# Designing a helical minibinder for mannan-binding protein

The target is mannan-binding protein from Cricetidae, a sugar-recognizing protein of innate immunity.

Target sequence: MREYDTRKIDAEIAALQAELRGIKRWVLFSTSEEVGKKYFVNTGRKMSFNGVKALCSQFQASVATPRNAEENAAMQKVAKEIAYMGLTDERTENQFLDLKGNRLQYTNWNDGEPNNTGDEEDCVVLLLNSKWNDVRCLDSFLAVCEFSD

The binder is a 73-residue miniprotein that meets it with two helices.

Starting design: SLEEFIREVKEKLQRLRVMFIQAMKLKKILEKMDPKDKETKKRMKKVEEIIDMVELLSGMLNRLLPELEALQQ

Modelled complex:
Amino acid sequence: MREYDTRKIDAEIAALQAELRGIKRWVLFSTSEEVGKKYFVNTGRKMSFNGVKALCSQFQASVATPRNAEENAAMQKVAKEIAYMGLTDERTENQFLDLKGNRLQYTNWNDGEPNNTGDEEDCVVLLLNSKWNDVRCLDSFLAVCEFSD
Amino acid sequence: SLEEFIREVKEKLQRLRVMFIQAMKLKKILEKMDPKDKETKKRMKKVEEIIDMVELLSGMLNRLLPELEALQQ
């Protein structure tokens, strides 16, 4: 341990963090035209819903949650495969809420969905046709994160 | 201008590449330290978060760059 200068290591980590914050801000502001002031990022990773939440939180983002038709189309365009959305009925059975516990005013459910009455399909995905379907939260789907300014 | 924006994307990609190499060097140093030490664990987590973010941002810009260059007529 003492053969490494931990002060130098900490300084290098801090410098990387500072430069990375600047580049992240630049990328998000420069490419935010995809959906107004919201930006969807395809992480290229497939995982369970809890994994998707953790990954997006690591980026200081949230799970992609389209709030209108324009955002829904933008998310589908970015994802290009089945992707988790930030909508579940885990808090209140048969009531799909965003991760802050609010009901969405905009929905785009596939025909006949959701009709689950508290089975294991408590999570929601965006399909290739941009419609919504409920799925099991343990199944693996693409992680798409949203950044907001 | 489109040309200026393309130049800035390329500059950010180059900076991200340098940062990746620096973060990987730090990761290798930390891997030689006591894995049970709380401060080593914290440093490793920060370095891994840096690597993950660098890879994410690089992926975004690399997907964007060909589209911008195609518009450059």

The site follows the target's long helix, past I13, L16, L20, I23, W26 and V27 to T31, and spreads onto a neighboring patch that includes T43, R45 and F59. All structures and outcomes here are computed by a model, not measured. Each variant is made from the best design so far and compared with it. Changed positions always belong to the binder.

## Along the target's long helix

What follows from F to Y at position 5 and L to A at position 64? F5 rests on target W26 and S30, and L64 on target T31.

Result: The ranking is about the same, so neither change is kept. Y5 retains the packing and adds a hydrogen bond to the backbone of target S30, while A64 loses steady contact. A gain and a loss may cancel, or both may be small.

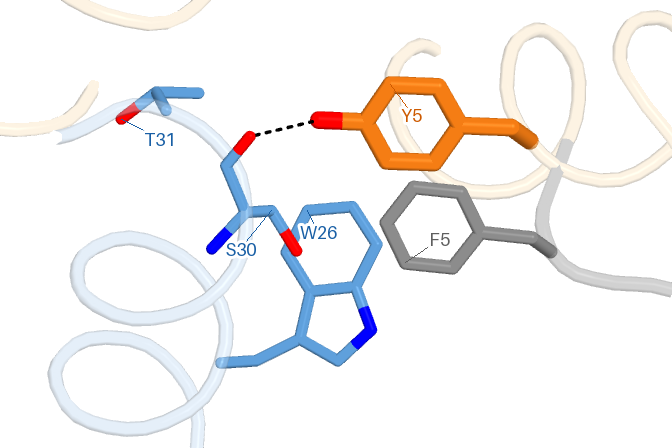
F to Y at position 5 near target W26, S30 and T31, with the old side chain gray, the new one orange and the target's residues blue. Throughout, dashed lines are the polar contacts of just the one model drawn; only those that persist from model to model count as bonds in the text.

How does M to I at position 19 fare? M19, in the first helix, lies against target L16, E19 and L20.

Result: Predicted affinity holds steady, and M19 stays. Isoleucine reaches the same three residues, so either hydrophobic shape seems to serve.

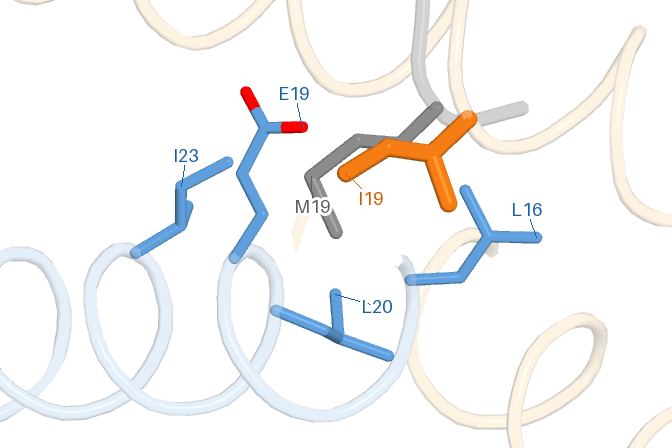
M to I at position 19, with target L16, E19, L20 and I23.

## Around target F59 and L20

What about Q to K at position 22 with D to E at position 52? Q22 touches target L16, and D52, in the second helix, hydrogen-bonds to target Q58.

Result: This variant ranks better and becomes the best design so far. Both new residues keep those contacts, and binder R15 now packs against target E19 and I23. Lysine may suit the nearby acidic residues of the target helix, but neither change is tested alone.

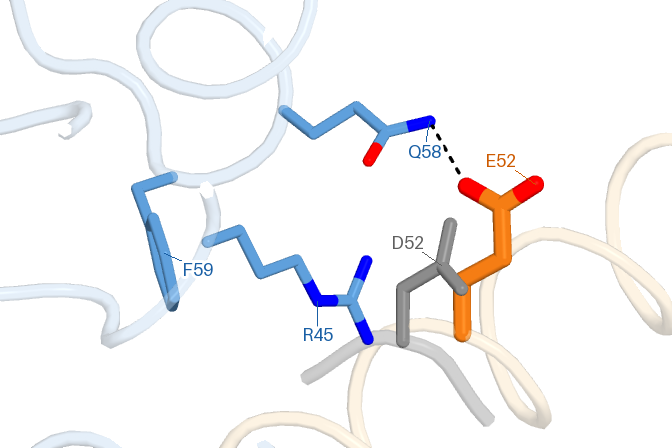
D to E at position 52, with target R45, Q58 and F59.

What does E to R at position 52 do? E52 hydrogen-bonds to target Q58.

Result: The ranking hardly moves, and E52 remains. Arginine leans on target Q58 without the hydrogen bond, suggesting that neither that bond nor the negative charge matters much.

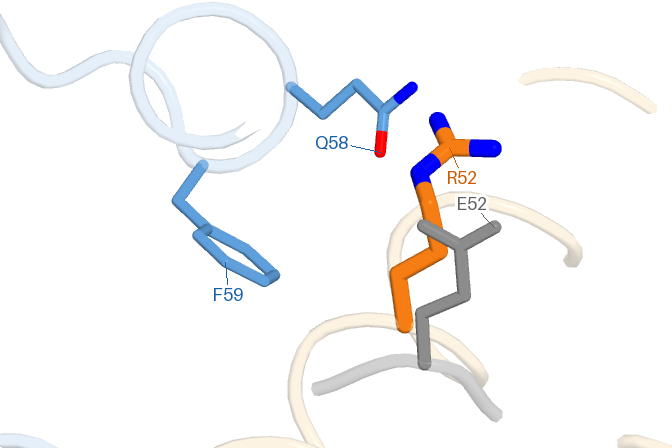
E to R at position 52, with target Q58 and F59.

How does M to I at position 19 fare alongside L to F at position 56? M19 touches target L16, E19 and L20, while L56 touches target T43, R45 and F59.

Result: Predicted affinity is essentially unchanged, and the pair is dropped. I19 again keeps its partners, while F56 holds target T43 and F59 but loses R45. An aromatic ring appears to fit without offering an advantage.

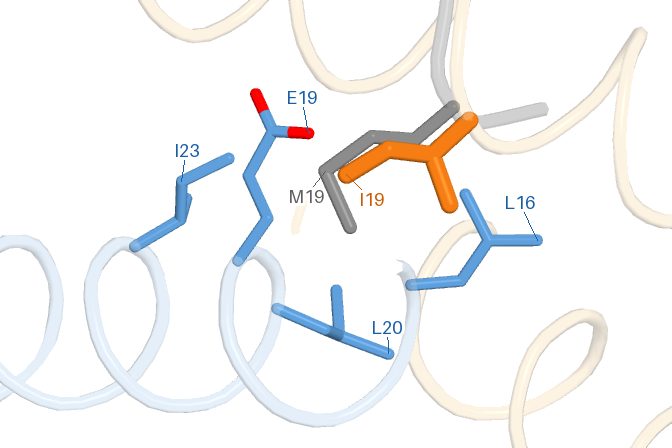
M to I at position 19, beside target L16, E19, L20 and I23.

What happens with I to Y at position 50 and L to M at position 56? I50 sits against target L16, Q17 and L20, and L56 against target T43, R45 and F59.

Result: The variant ranks worse and is set aside. Y50 keeps the same partners, but M56 touches only target F59. Binder M19 also loses target L16, and binder L57 loses target I23. This pair alone cannot show which change is responsible.

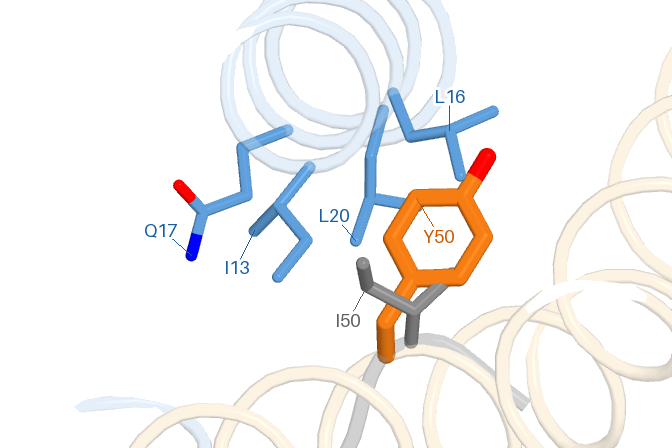
I to Y at position 50, with target I13, L16, Q17 and L20.

And I to Y at position 50 by itself, where isoleucine meets target L16, Q17 and L20?

Result: Predicted affinity is lower, so I50 stays. Binder M19 and L57 lose the same contacts as before, without any change at position 56. The bulky ring probably disturbs the packing around it, even while keeping its own partners.

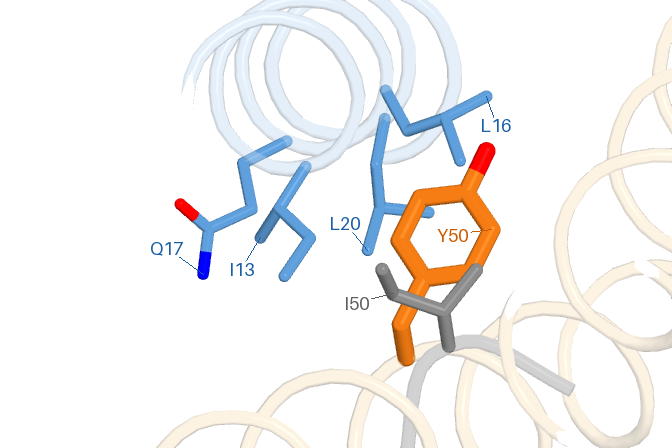
I to Y at position 50 as a single change, with target I13, L16, Q17 and L20.

## Around target W26 and V27

What comes of M to Q at position 60? M60, in the second helix, contacts target V27.

Result: It ranks level with the best design so far and is not adopted. Q60 lies against target V41 instead, and binder L64 picks up target T31. A flexible polar side chain seems acceptable here.

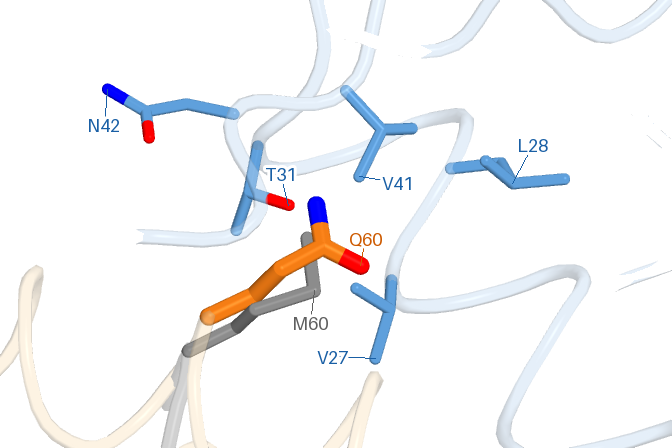
M to Q at position 60, with target V27, L28, T31, V41 and N42.

How does E to V at position 8 compare? E8, in the first helix, packs against target W26 and hydrogen-bonds to it.

Result: No real difference emerges in the ranking, and E8 is retained. Valine preserves the packing alone, so the hydrogen bond looks dispensable.

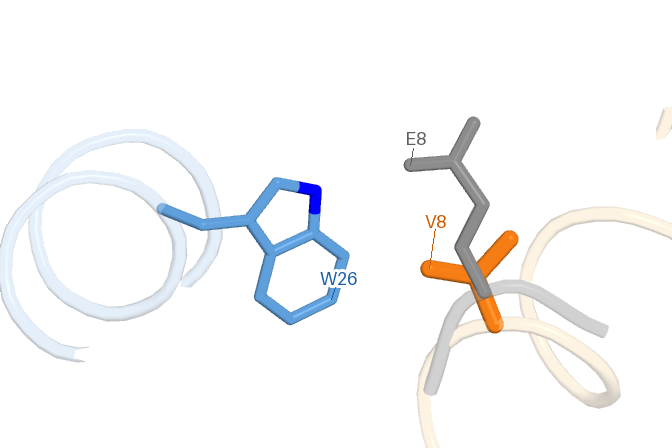
E to V at position 8, with target W26.

What about E to M at position 8 with L to G at position 61? E8 has its packing and hydrogen bond with target W26, and L61 touches target V27.

Result: The pair ranks lower and is discarded. M8 still lies on target W26, but G61 has no stable contact. Since valine is tolerated at position 8, glycine is the likelier cause: it removes a hydrophobic side chain and tends to destabilize helices.

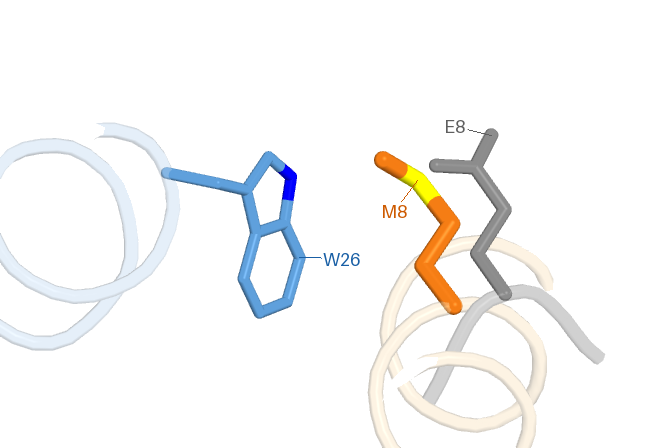
E to M at position 8, with target W26.

## The patch by target R45 and L55

What does L to I at position 56 do? L56 contacts target T43, R45 and F59.

Result: Predicted affinity is higher, making this the best design so far. I56 keeps target R45 and F59 and exchanges T43 for L55. Branching closer to the backbone probably lets it fit the hydrophobic surface of target L55 and F59 more snugly.

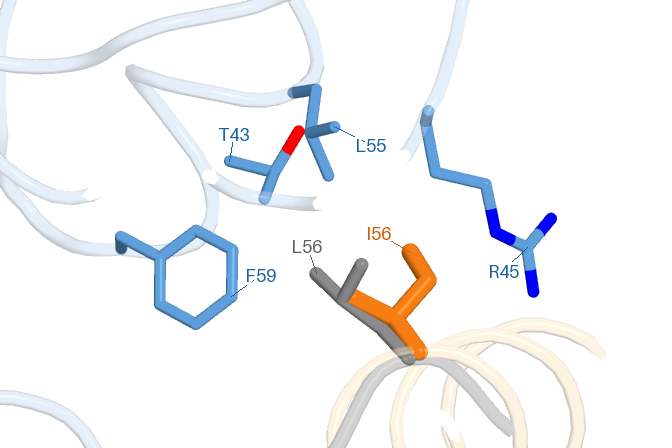
L to I at position 56, with target T43, R45, L55 and F59.

How do E to H at position 55 and I to L at position 56 fare? E55 only grazes target R45, while I56 lies against target R45, L55 and F59.

Result: This variant ranks worse, so E55 and I56 remain. H55 makes no lasting contact, and L56 returns to target T43 and F59, giving up R45 and L55. That agrees with the preceding preference for isoleucine, though histidine may contribute too.

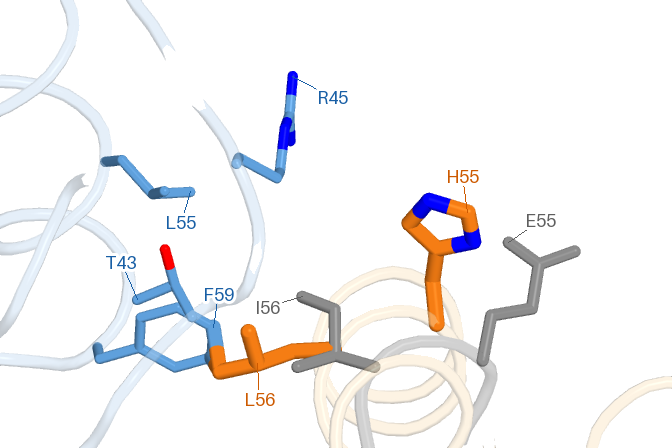
I to L at position 56 and E to H at position 55, with target T43, R45, L55 and F59.

## The two ends of the first helix

What follows from F to R at position 5 and V to T at position 9? Both old residues pack against target W26, and F5 also touches target S30.

Result: The variant ranks higher and takes over as the best design so far. R5 hydrogen-bonds to the backbone of target S30, and T9 only brushes target W26. Binder L61 now reaches target W26, and binder L64 reaches target S30, so the second helix may settle more closely. Y5 makes a backbone bond to the same residue in a variant with no gain, and neither change here can be credited alone.

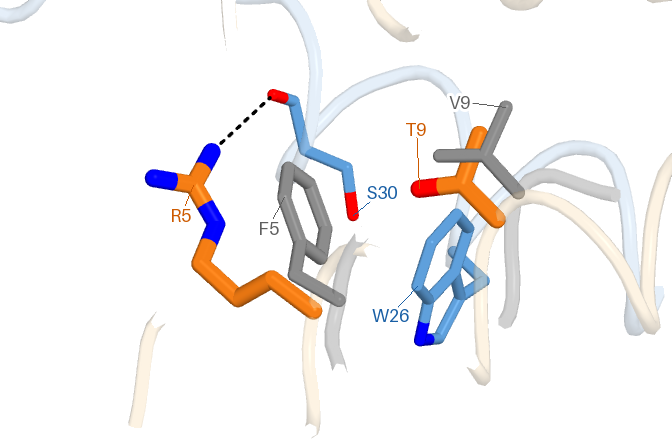
F to R at position 5 and V to T at position 9, with target W26 and S30.

What about L to N at position 26 with V to I at position 54? L26 rests on target I9 and E12, and V54 scarcely reaches target L20.

Result: Predicted affinity stays about level, and neither is carried forward. N26 hydrogen-bonds to target E12, I54 packs against target L20, and binder L30 picks up target I9. These contacts may simply replace what leucine supplied.

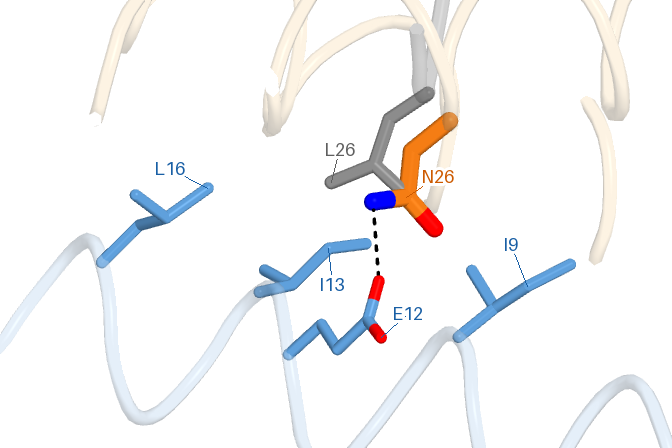
L to N at position 26, with target I9, E12, I13 and L16.

## Along the second helix

How does L to R at position 57 fare? L57 lies among target K24, V27 and F59.

Result: It ranks far worse, and L57 stays. Arginine keeps those partners, packs against target L20 and hydrogen-bonds to its backbone. The likely cost is burying a positive charge among hydrophobic residues beside target K24, which the added contacts cannot repay.

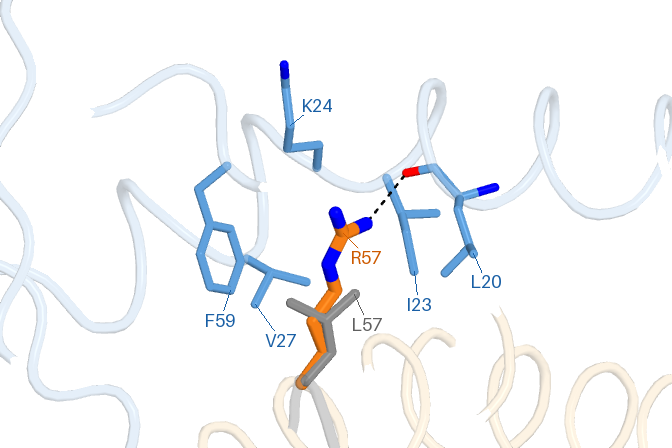
L to R at position 57, with target L20, I23, K24, V27 and F59.

What comes of R to K at position 43 and E to D at position 52? R43 forms a salt bridge with target D10 and touches target T6 and I13. E52 now lightly contacts target R45.

Result: The ranking is much the same, so the pair is not kept. K43 preserves the bridge and the contact with target I13, while D52 forms a salt bridge with target R45. Such bridges often add little when exposed to water, which may apply here.

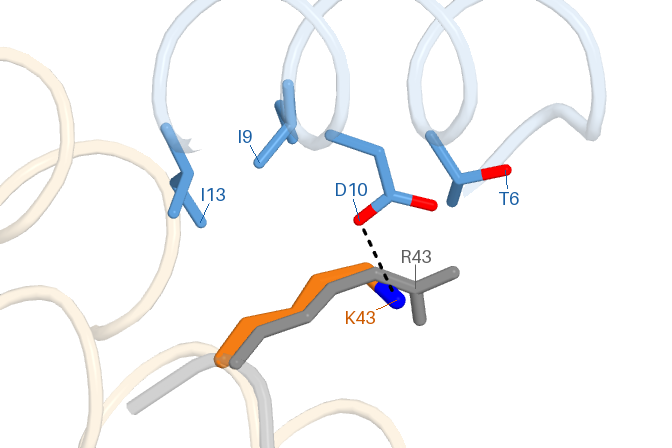
R to K at position 43, with target T6, I9, D10 and I13.

What happens with M to L at position 60 and L to I at position 64? M60 now touches target V27, T31 and T43, and L64 touches target S30 and T31.

Result: Predicted affinity is far lower, and both changes are rejected. L60 loses target T31, I64 loses target S30, and binder L61 leaves target W26. The altered branching may prevent close packing. Still, these losses only partly explain so large a drop, since earlier designs tolerate Q60 or A64.

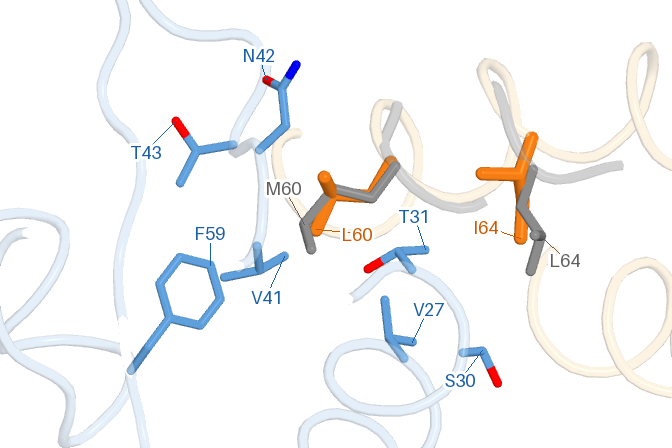
M to L at position 60 and L to I at position 64, with target V27, S30, T31, V41, T43 and F59.

How do I to R at position 56 and L to F at position 64 compare? I56 contacts target R45, L55 and F59, and L64 contacts target S30 and T31.

Result: The variant ranks far lower and is not taken forward. R56 leaves its patch to hydrogen-bond with target Q60, and F64 moves to target V41 and T43. Binder M53 loses target Q58 and F59, and binder L57 loses target V27. The helix appears displaced, perhaps by charge near target R45, by the larger ring, or by both.

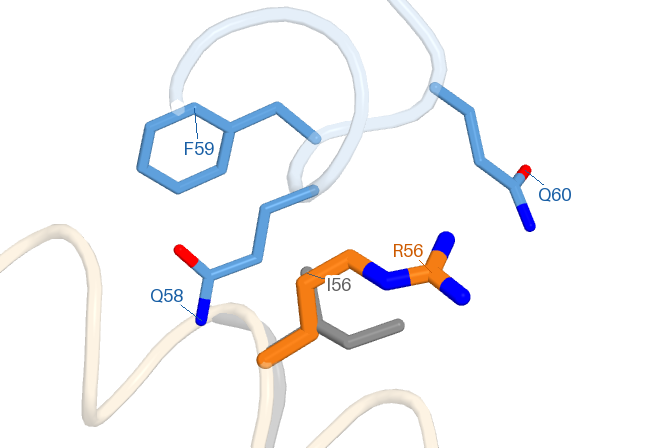
I to R at position 56, with the old binder laid onto the new pose and target Q58, F59 and Q60 drawn.

## What this target wants

The best design overall carries F to R at position 5, V to T at position 9, Q to K at position 22, D to E at position 52 and L to I at position 56. It ranks far better than the start, and its interface is predicted with confidence.

Final design: SLEERIRETKEKLQRLRVMFIKAMKLKKILEKMDPKDKETKKRMKKVEEIIEMVEILSGMLNRLLPELEALQQ

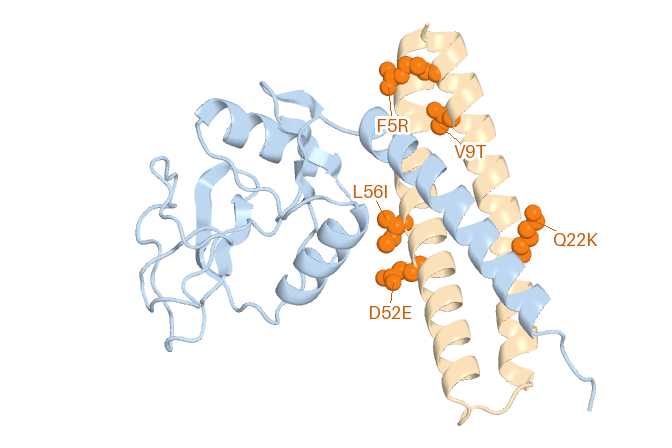
The whole final complex, with the target pale blue, the binder pale orange and side chains that differ from the start as orange spheres.

The predictions favor a hydrophobic face on the binder's second helix. Single changes support isoleucine over tyrosine at position 50, against target L16 and L20; isoleucine over leucine at 56, against target L55 and F59; and leucine over arginine at 57, beside target V27 and F59. Binder M53 shares this face but is untested. Paired changes suggest keeping M60, L61 and L64 near target W26, V27 and T31.

On the first helix, the predictions favor R5 and T9 as a pair, and K22 together with E52 on the second helix. Position 19 accepts methionine or isoleucine, and position 43 can bridge to target D10 with arginine or lysine. Positions 8 and 52 tolerate quite different chemistry.

The predictions argue against a bulky ring at 50 and a buried positive charge at 57, and less directly against glycine at 61, L60 with I64, and R56 with F64. They favor a close hydrophobic fit over extra polar contacts that come at its expense.